Reshaping a nanobody against a DUF7660 domain

A phenylalanine on a helix, with acidic residues nearby, marks the site studied here on the DUF7660 domain-containing protein of Sphaerimonospora thailandensis. All structures and changes in binding are computed predictions, not measurements.

Target: MVEVNELGDGLEEVRARGDLVQFIQGLRLNLREDSSSWENVSLDGYLEAMSAWLEDLEGLMNNKGHPVPENPSWALIAEMLQAAAVYE

Starting nanobody: EVQLAESGGGLVEPGGSLRLSCAASGREIDVYRMGWGRQAPGKQRELVATISGSGRTKYVDSVKGRFTISRDNAKNTVYLQMNSLKPEDTAVYYCNARLLVYLPKKSESWGQGTQVTVSS

Computed backbone of the complex, before any changes:
């Protein structure tokens, strides 16, 4: 039985630079322990996916009903980093 | 992988207090959002308290003001101080560790649980 998470656990918890550092260390751990779930495992492929995700960002934000921010938040950077693991 | 072992459960009268401990091994907990969940008989497991890697805490309304979660990263341990206990707090309490990363997929671990029983 999967729990109902009333406390929230989204990227809104990445609010400061130190939070992003810890997020990145978590992403490294995810890669080492579950790399079969990653679509983009080479550095070149990961960077390509990151670039493509950023190029598409306006459309992605509009689908969520949000404007594209003028400046990225720490949370947006975290979203980019994990999205690049899977973006095609 | 992180392994989680809970202790400190027991039988207590209403209004009493207990302090649960969660010893983590295999990984350092500093990168994890840690938490405590509970499962009462016939109910689904629910998270009741969480603490982020940076120390920010969140609680469900039913335990706010009575429960306090804390972490000691140097000891690789998480605590739940439970005060003013009520019969409805009776449950098996589980330690939880989760990375904020959820792509490609969520990474979450639970301990085996410690029984807390509040009865007169």
């Amino acid at each position: 039985m999967v729990e109902v998470n009333e406390l929230g656990d989204g990227l809104e918890e990445v609010r400061a630079r130190g939070d992003l550092v810890q997020f990145i260390q978590g992403l490294r751990l995810n890669l080492r322990e579950d790399s079969s779930s990653w679509e983009n495992v080479s550095l070149d492929g990961y960077l390509e996916a990151m670039s493509a995700w950023l190029e598409d960002l306006e459309g992605l934000m509009n689908n969520k009903g949000h404007p594209v921010p003028e400046n990225p938040s720490w949370a947006l950077i975290a979203e980019m980093l994990q999205a690049a693991a899977v973006y095609e | 992988e992180v392994q989680l072992a809970e202790s400190g459960g027991g039988l207590v009268e209403p209004g009493g207090s207990l302090r649960l401990s969660c010893a983590a091994s295999g990984r350092e907990i500093d990168v994890y959002r840690m938490g405590w969940g509970r499962q009462a008989p016939g109910k689904q497991r629910e998270l009741v308290a969480t603490i982020s890697g940076s120390g920010r805490t969140k609680y469900v309304d039913s335990v706010k003001g009575r429960f306090t979660i804390s972490r000691d990263n140097a000891k690789n341990t998480v605590y739940l101080q439970m005060n003013s206990l009520k019969p409805e707090d009776t449950a098996v309490y589980y330690c939880n560790a989760r990375l904020l990363v959820y792509l490609p997929k969520k990474s979450e671990s639970w301990g085996q649980g410690t029984q807390v029983t509040v009865s007169s």

Numbering is sequential along each chain, not by an antibody scheme. Each step makes substitutions in the template, the best nanobody so far, which stays unless a variant beats it.

1. True or false: Arg27Ile + Val101Ile + Leu103Asn + Ser107Gln changes predicted binding very little. False; it deteriorates sharply. In the template, Arg27 of CDR1 forms a salt bridge with target Glu33, while Val101 of CDR3 rests on target Phe23, Gly26, Leu27 and Asn30. The variant has no reliable pose, so the cause is uncertain.

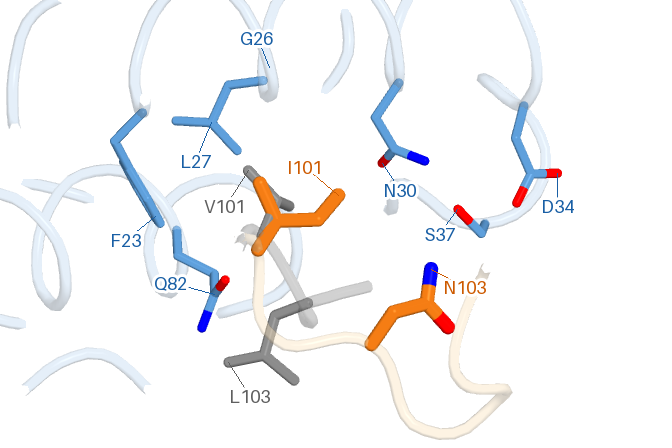
Val101Ile and Leu103Asn near target Phe23, Asn30 and Gln82, with old side chains gray, new ones orange and target residues blue. These views use one predicted model apiece and draw its polar contacts as dashes; the text follows the consensus of the predictions, so the two can differ.

2. Is Val31Ser + Val101Ile + Tyr102His + Lys106His predicted to bind more strongly or more weakly than the template? More weakly. Ser31 gains hydrogen bonding to target Gln22, but Ile101 loses target Gly26 and the binder's Leu100 leaves target Phe23. The polar gain may not repay this disturbed packing.

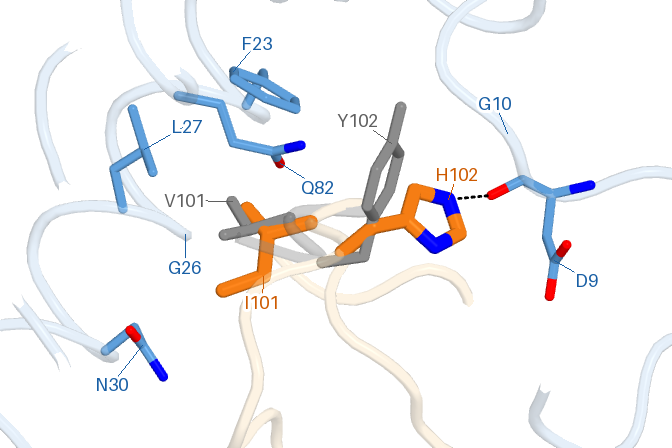
Val101Ile and Tyr102His near target Asp9, Phe23 and Gln82.

3. Does Arg56Asn + Arg98Trp + Tyr102Trp improve predicted binding? No, it is a step backward. Arg56 in CDR2 forms salt bridges with target Glu13 and Asp19, which the short, neutral asparagine cannot replace. That is a plausible cost, though Trp98 also drops a hydrogen bond to target Asp9 and Trp102 loses packing against target Leu11.

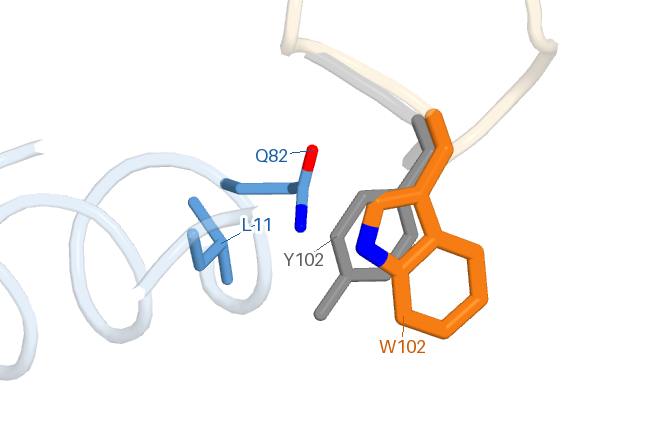
Tyr102Trp near target Leu11 and Gln82.

4. True or false: Tyr59Gln + Arg98Leu + Pro104Ala leaves predicted binding nearly unchanged. False; it declines. Pro104 lies against target Ser37, Trp38, Ala85 and Val86, whereas alanine only grazes Ser37. Leu98 cannot hydrogen-bond to the backbone of target Asp9, and the binder's Leu100 again leaves target Phe23. Any of these losses could contribute.

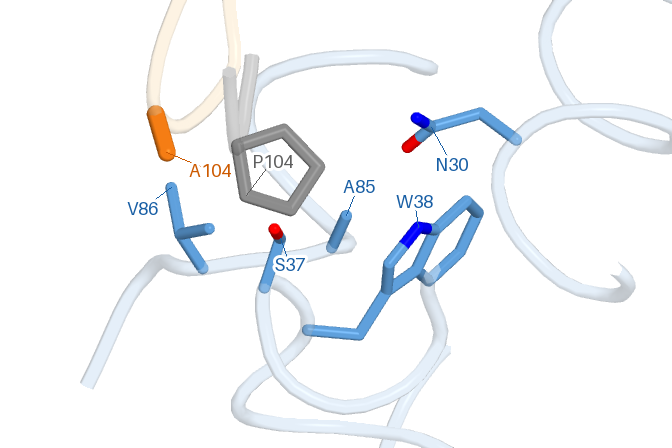
Pro104Ala near target Ser37, Trp38, Ala85 and Val86.

5. Should Lys58Met + Arg98Leu + Leu99Phe + Lys105Arg bind more strongly or more weakly? More weakly, by the prediction. Uncharged Met58 gives up the lysine's salt bridge with target Glu13, and Arg105 fails to keep the one with target Asp34. The pose shifts, and Phe99's added contact with target Asn30 apparently does not compensate.

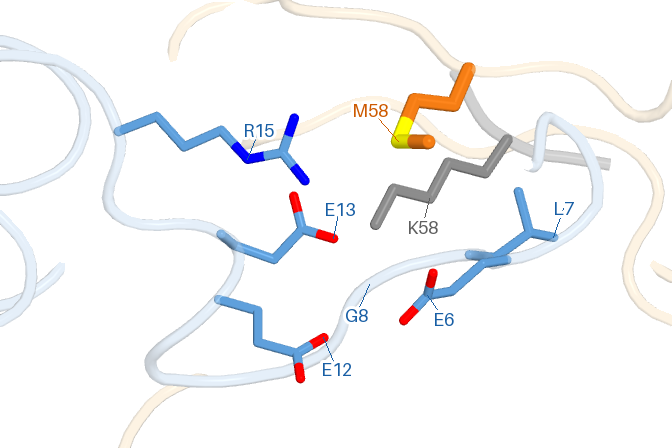
Lys58Met near target Leu7, Glu13 and Arg15.

6. Is Arg33Pro + Lys58Glu + Tyr102Lys + Pro104Gly a predicted improvement? No, a setback. With its charge reversed, binder position 58 pairs with target Arg15 instead of Glu13. The pose moves, and the binder's Arg56 loses Glu13 too, suggesting that the new salt bridge is a poor trade.

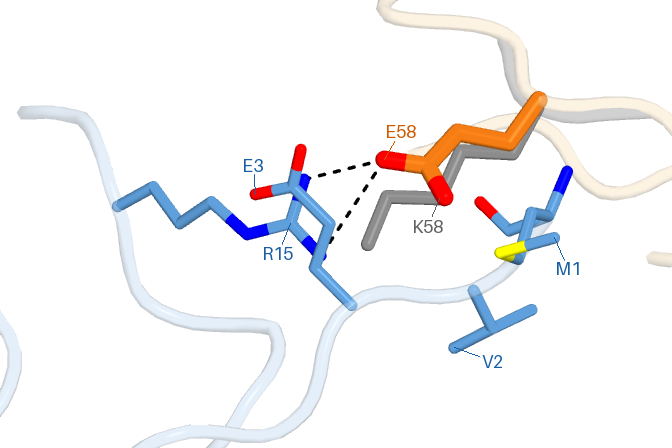
Lys58Glu near target Glu3 and Arg15, with the old binder laid onto the new pose.

7. True or false: Asp30Ser + Val31Ile + Tyr102Gly has little effect on predicted binding. False; it improves, and this variant becomes the template. In CDR1, the longer Ile31 settles against target Gln25, which valine only brushes, although Ser30 loses a backbone hydrogen bond to target Gln22. Gly102 keeps its backbone bond to target Gln82, so the tyrosine ring appears dispensable.

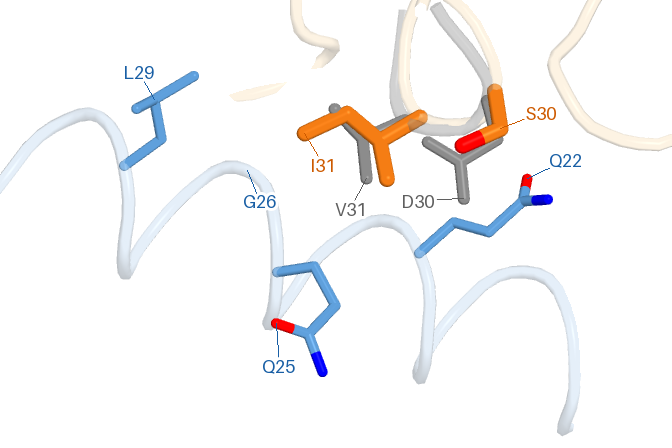
Val31Ile and Asp30Ser near target Gln22 and Gln25.

8. Is Ile31Leu + Tyr32Glu + Tyr59Ala + Leu99Phe expected to be a stronger or weaker binder? Much weaker. The substitutions alter side chains facing target Gln25 and Gly26 and put a charge beside hydrophobic target Leu29. These may fit the helix poorly, but no dependable pose emerges to show it.

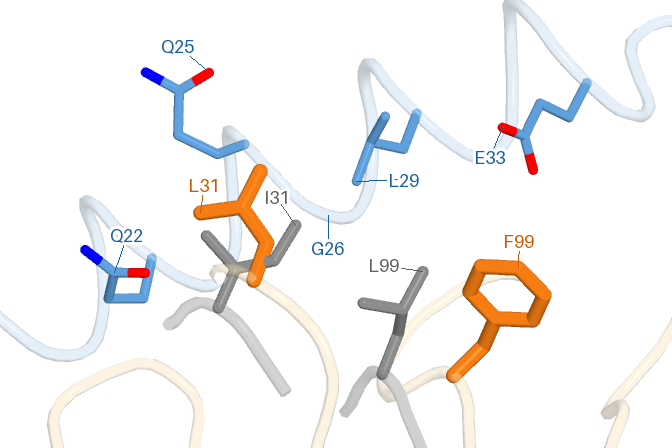
Ile31Leu and Leu99Phe near target Gln25, Gly26 and Leu29.

9. Does Arg27Leu + Leu100Met + Pro104Val improve on the template's predicted binding? No, it falls far behind. Leu27 loses both the salt bridge to target Glu33 and the packing on target Leu29. Flexible Met100 only skims target Phe23, where leucine sits firmly, and Val104 finds no steady partner. The losses probably add up.

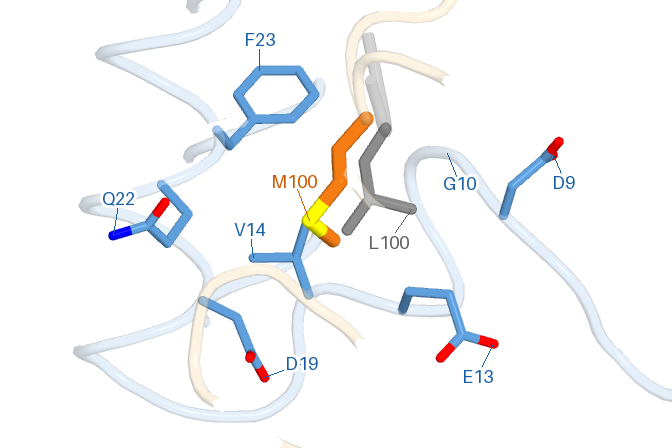
Leu100Met near target Asp9, Glu13 and Phe23.

10. True or false: Gly53Ser + Ser54Trp + Val101Leu barely alters predicted binding. False; it drops steeply. Tryptophan removes the CDR2 hydroxyl that bonds to target Asp19, and leucine changes the shape presented to target Phe23, Gly26 and Leu27. Crowding is possible, but the pose is too uncertain to tell.

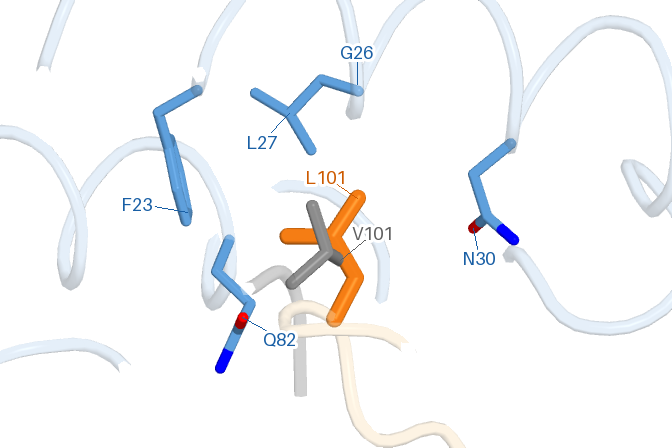
Val101Leu near target Phe23, Gly26 and Leu27.

11. Is predicted binding stronger or weaker with Arg27Tyr + Gly53Asn + Ser54Lys + Val101Thr? Far weaker, again without a trustworthy pose. Threonine resembles valine in shape but brings a hydroxyl to the largely nonpolar patch around target Phe23. The binder residues that paired with target Glu33 and Asp19 also change, so no single cause stands out.

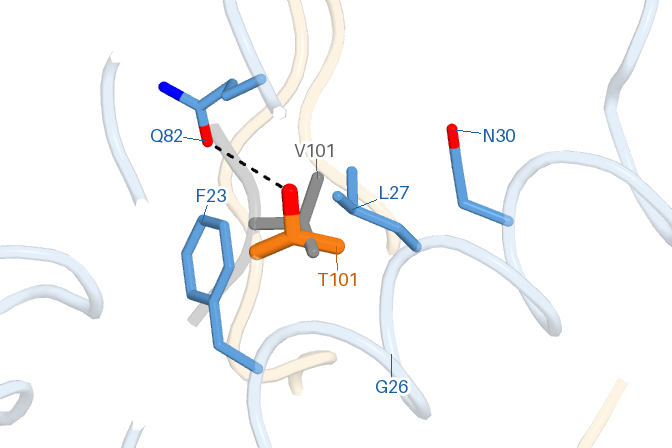
Val101Thr near target Phe23, Gly26 and Leu27.

12. Is Arg33Phe + Leu99Asn + Leu103Ile + Pro104Gly an advance in predicted binding? Yes, and it becomes the template. Asn99 still lies on target Gly26 and now hydrogen-bonds to its backbone. Ile103 reaches target Ser37 and Trp38, which Pro104 used to cover, perhaps making the proline unnecessary. Phe33 trades contacts with target residues 7 to 9 for packing on Glu13, while the binder's Ser52 and Gly53 gain hydrogen bonds to target Asp19. The credit belongs to the set.

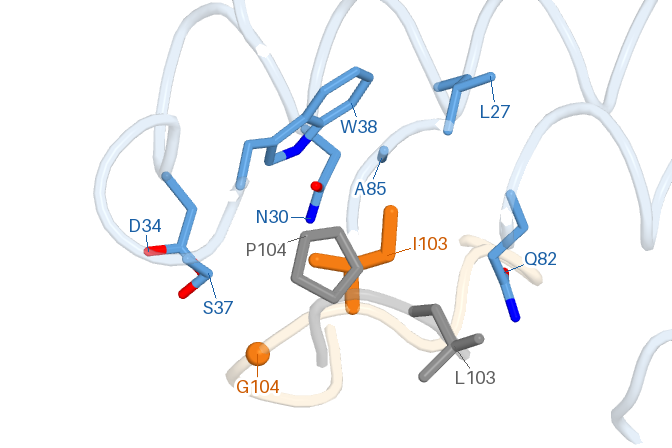
Leu103Ile and Pro104Gly near target Asn30, Ser37, Trp38 and Gln82.

13. True or false: Tyr59Glu + Arg98Glu + Gly102Lys makes little difference to predicted binding. False; it improves, and all three substitutions enter the template. The contacts do not explain why. Glu98 replaces a salt bridge to target Asp9 with a like-charge approach, Glu59 only grazes target Leu7, and Lys102 keeps the existing backbone bond to target Gln82.

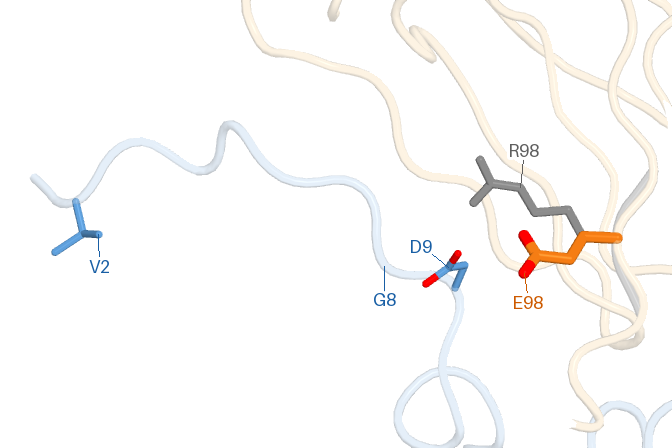
Arg98Glu near target Gly8 and Asp9.

14. Is Phe33Ser + Leu100Asn + Lys102Arg a stronger or weaker binder in the prediction? Neither; it is about on par, so the template stays. Ser33 hydrogen-bonds to target Gln22, Asn100 keeps target Phe23 while bonding to the backbone of Gly10, and Arg102 pairs with target Asp9. These gains may simply offset losses such as Phe33's packing on target Glu13.

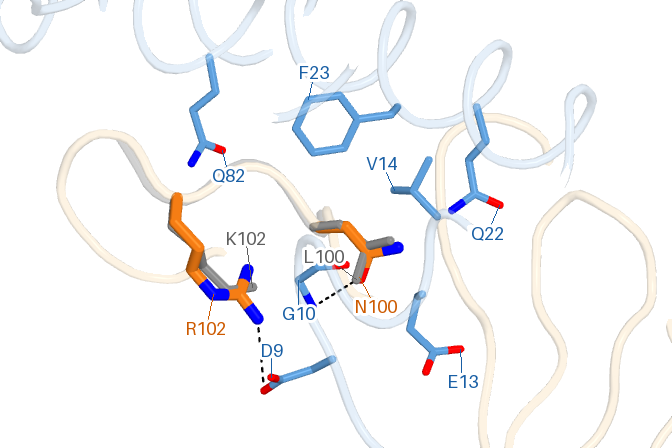
Leu100Asn and Lys102Arg near target Asp9, Gly10, Phe23 and Gln82.

15. Does Ile31Val + Phe33Pro + Lys58Glu raise predicted affinity? No, it lowers it greatly. Val31 still meets target Gln25, but Pro33 leaves target Glu13 for Gln22. Glu58 pairs with target Arg15 while facing the like charge of Glu13. As in step 6, losing partners for Glu13 is a likely cost.

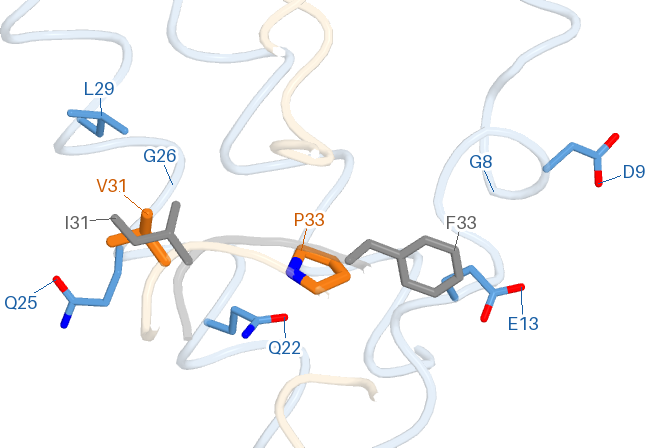
Ile31Val and Phe33Pro near target Glu13, Gln22 and Gln25.

16. True or false: Ser54Asp + Glu59Tyr + Asn99Leu scarcely changes predicted binding. False; it worsens. Asp54 sets a negative charge beside target Asp19, and the hydrogen bonds from binder positions 52 to 54 to that residue vanish, plausibly through repulsion. Leu99 also forfeits the bond to the backbone of target Gly26.

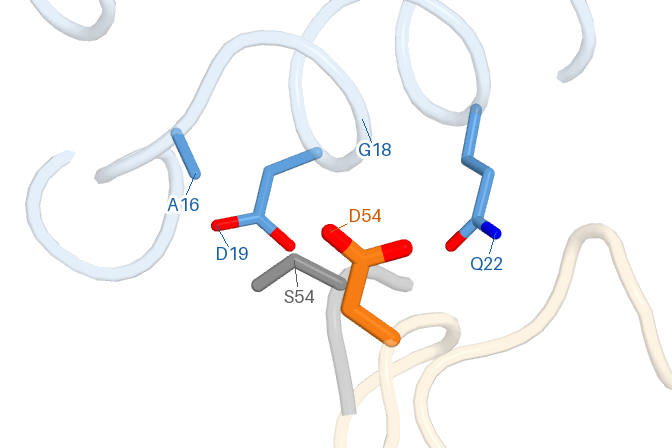
Ser54Asp near target Gly18 and Asp19.

17. Is Arg27Trp + Arg56Ser + Ile103Tyr modelled as a stronger or weaker binder? Much weaker. Trp27 keeps target Leu29 but cannot form the salt bridge with Glu33, and Ser56 loses target Glu13 and Asp19. Tyr103 gains target Ala85 and Val86 at the expense of Trp38 and Asn30. Removing both arginines from this acidic surface probably matters.

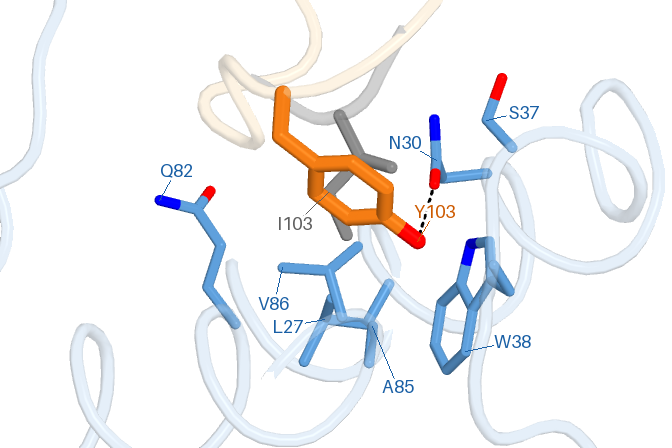
Ile103Tyr near target Trp38, Gln82, Ala85 and Val86.

18. Is Ile31Val + Phe33Arg + Ile103Leu + Gly104Pro a predicted improvement? No, a large step backward, although each substitution restores a starting residue. Arg33 leaves target Glu13 for the backbone of Gly8, Leu103 loses target Ser37, and Pro104 fails to regain its original packing. A residue's value seems to depend on its neighbors.

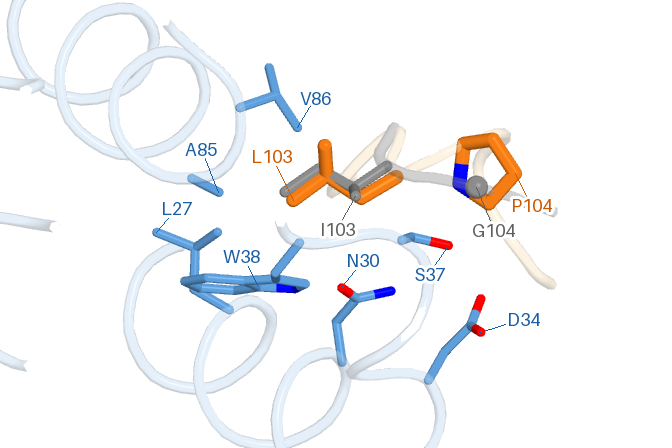
Ile103Leu and Gly104Pro near target Asn30, Ser37 and Trp38.

19. True or false: Ile31Tyr + Tyr32Val + Ser54Gly + Leu100Arg hardly affects predicted binding. False; it deteriorates greatly. The substitutions resize the side chains on target Gln25 and Leu29, remove a hydroxyl bonded to target Asp19, and put a long, charged side chain by target Phe23. With no credible pose, their effects cannot be separated.

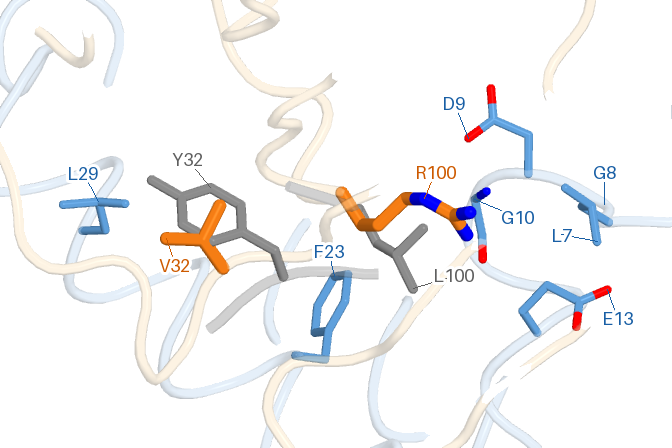
Leu100Arg and Tyr32Val near target Asp9, Phe23 and Leu29.

The best design is the template from step 13, predicted to bind far better than the start and to form a well-defined interface. It carries Asp30Ser + Val31Ile + Arg33Phe + Tyr59Glu + Arg98Glu + Leu99Asn + Tyr102Lys + Leu103Ile + Pro104Gly.

Final nanobody: EVQLAESGGGLVEPGGSLRLSCAASGREISIYFMGWGRQAPGKQRELVATISGSGRTKEVDSVKGRFTISRDNAKNTVYLQMNSLKPEDTAVYYCNAENLVKIGKKSESWGQGTQVTVSS

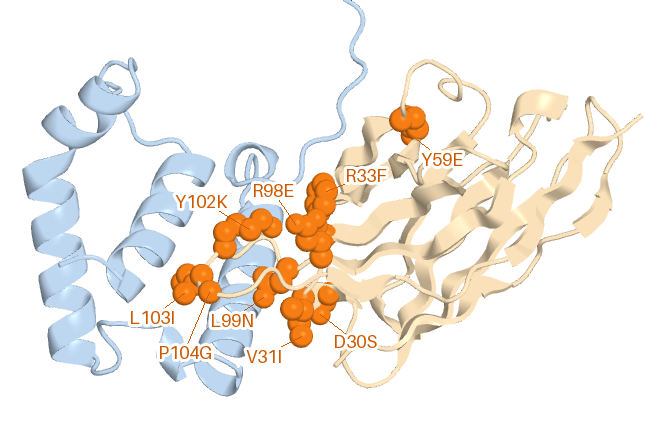
The final complex, with the target pale blue, the binder pale orange and side chains that differ from the start as orange spheres.

Because substitutions always come in groups, the target's preferences are inferred from patterns. The predictions favor positive side chains facing its acidic residues: binder Arg27 at Glu33, Arg56 at Glu13 and Asp19, and Lys58 at Glu13. They also favor a small, neutral CDR2 turn, Ser52, Gly53 and Ser54, that hydrogen-bonds to target Asp19.

For packing, they favor branched aliphatic side chains: binder Val101 and Leu100 at target Phe23, Ile31 at target Gln25, and Ile103 at target Trp38, followed by a flexible Gly104. Binder Asn99 suits the exposed backbone of target Gly26. Position 102 reaches target Gln82 through its backbone and accepts varied side chains, and position 100 tolerates asparagine in one combination.

The predictions argue against removing the positive charges at binder positions 27, 56 and 58, placing bulk or charge at 54, and replacing Val101, even with a close relative. Charge matching alone is an incomplete guide, since the best design holds Glu98 beside target Asp9.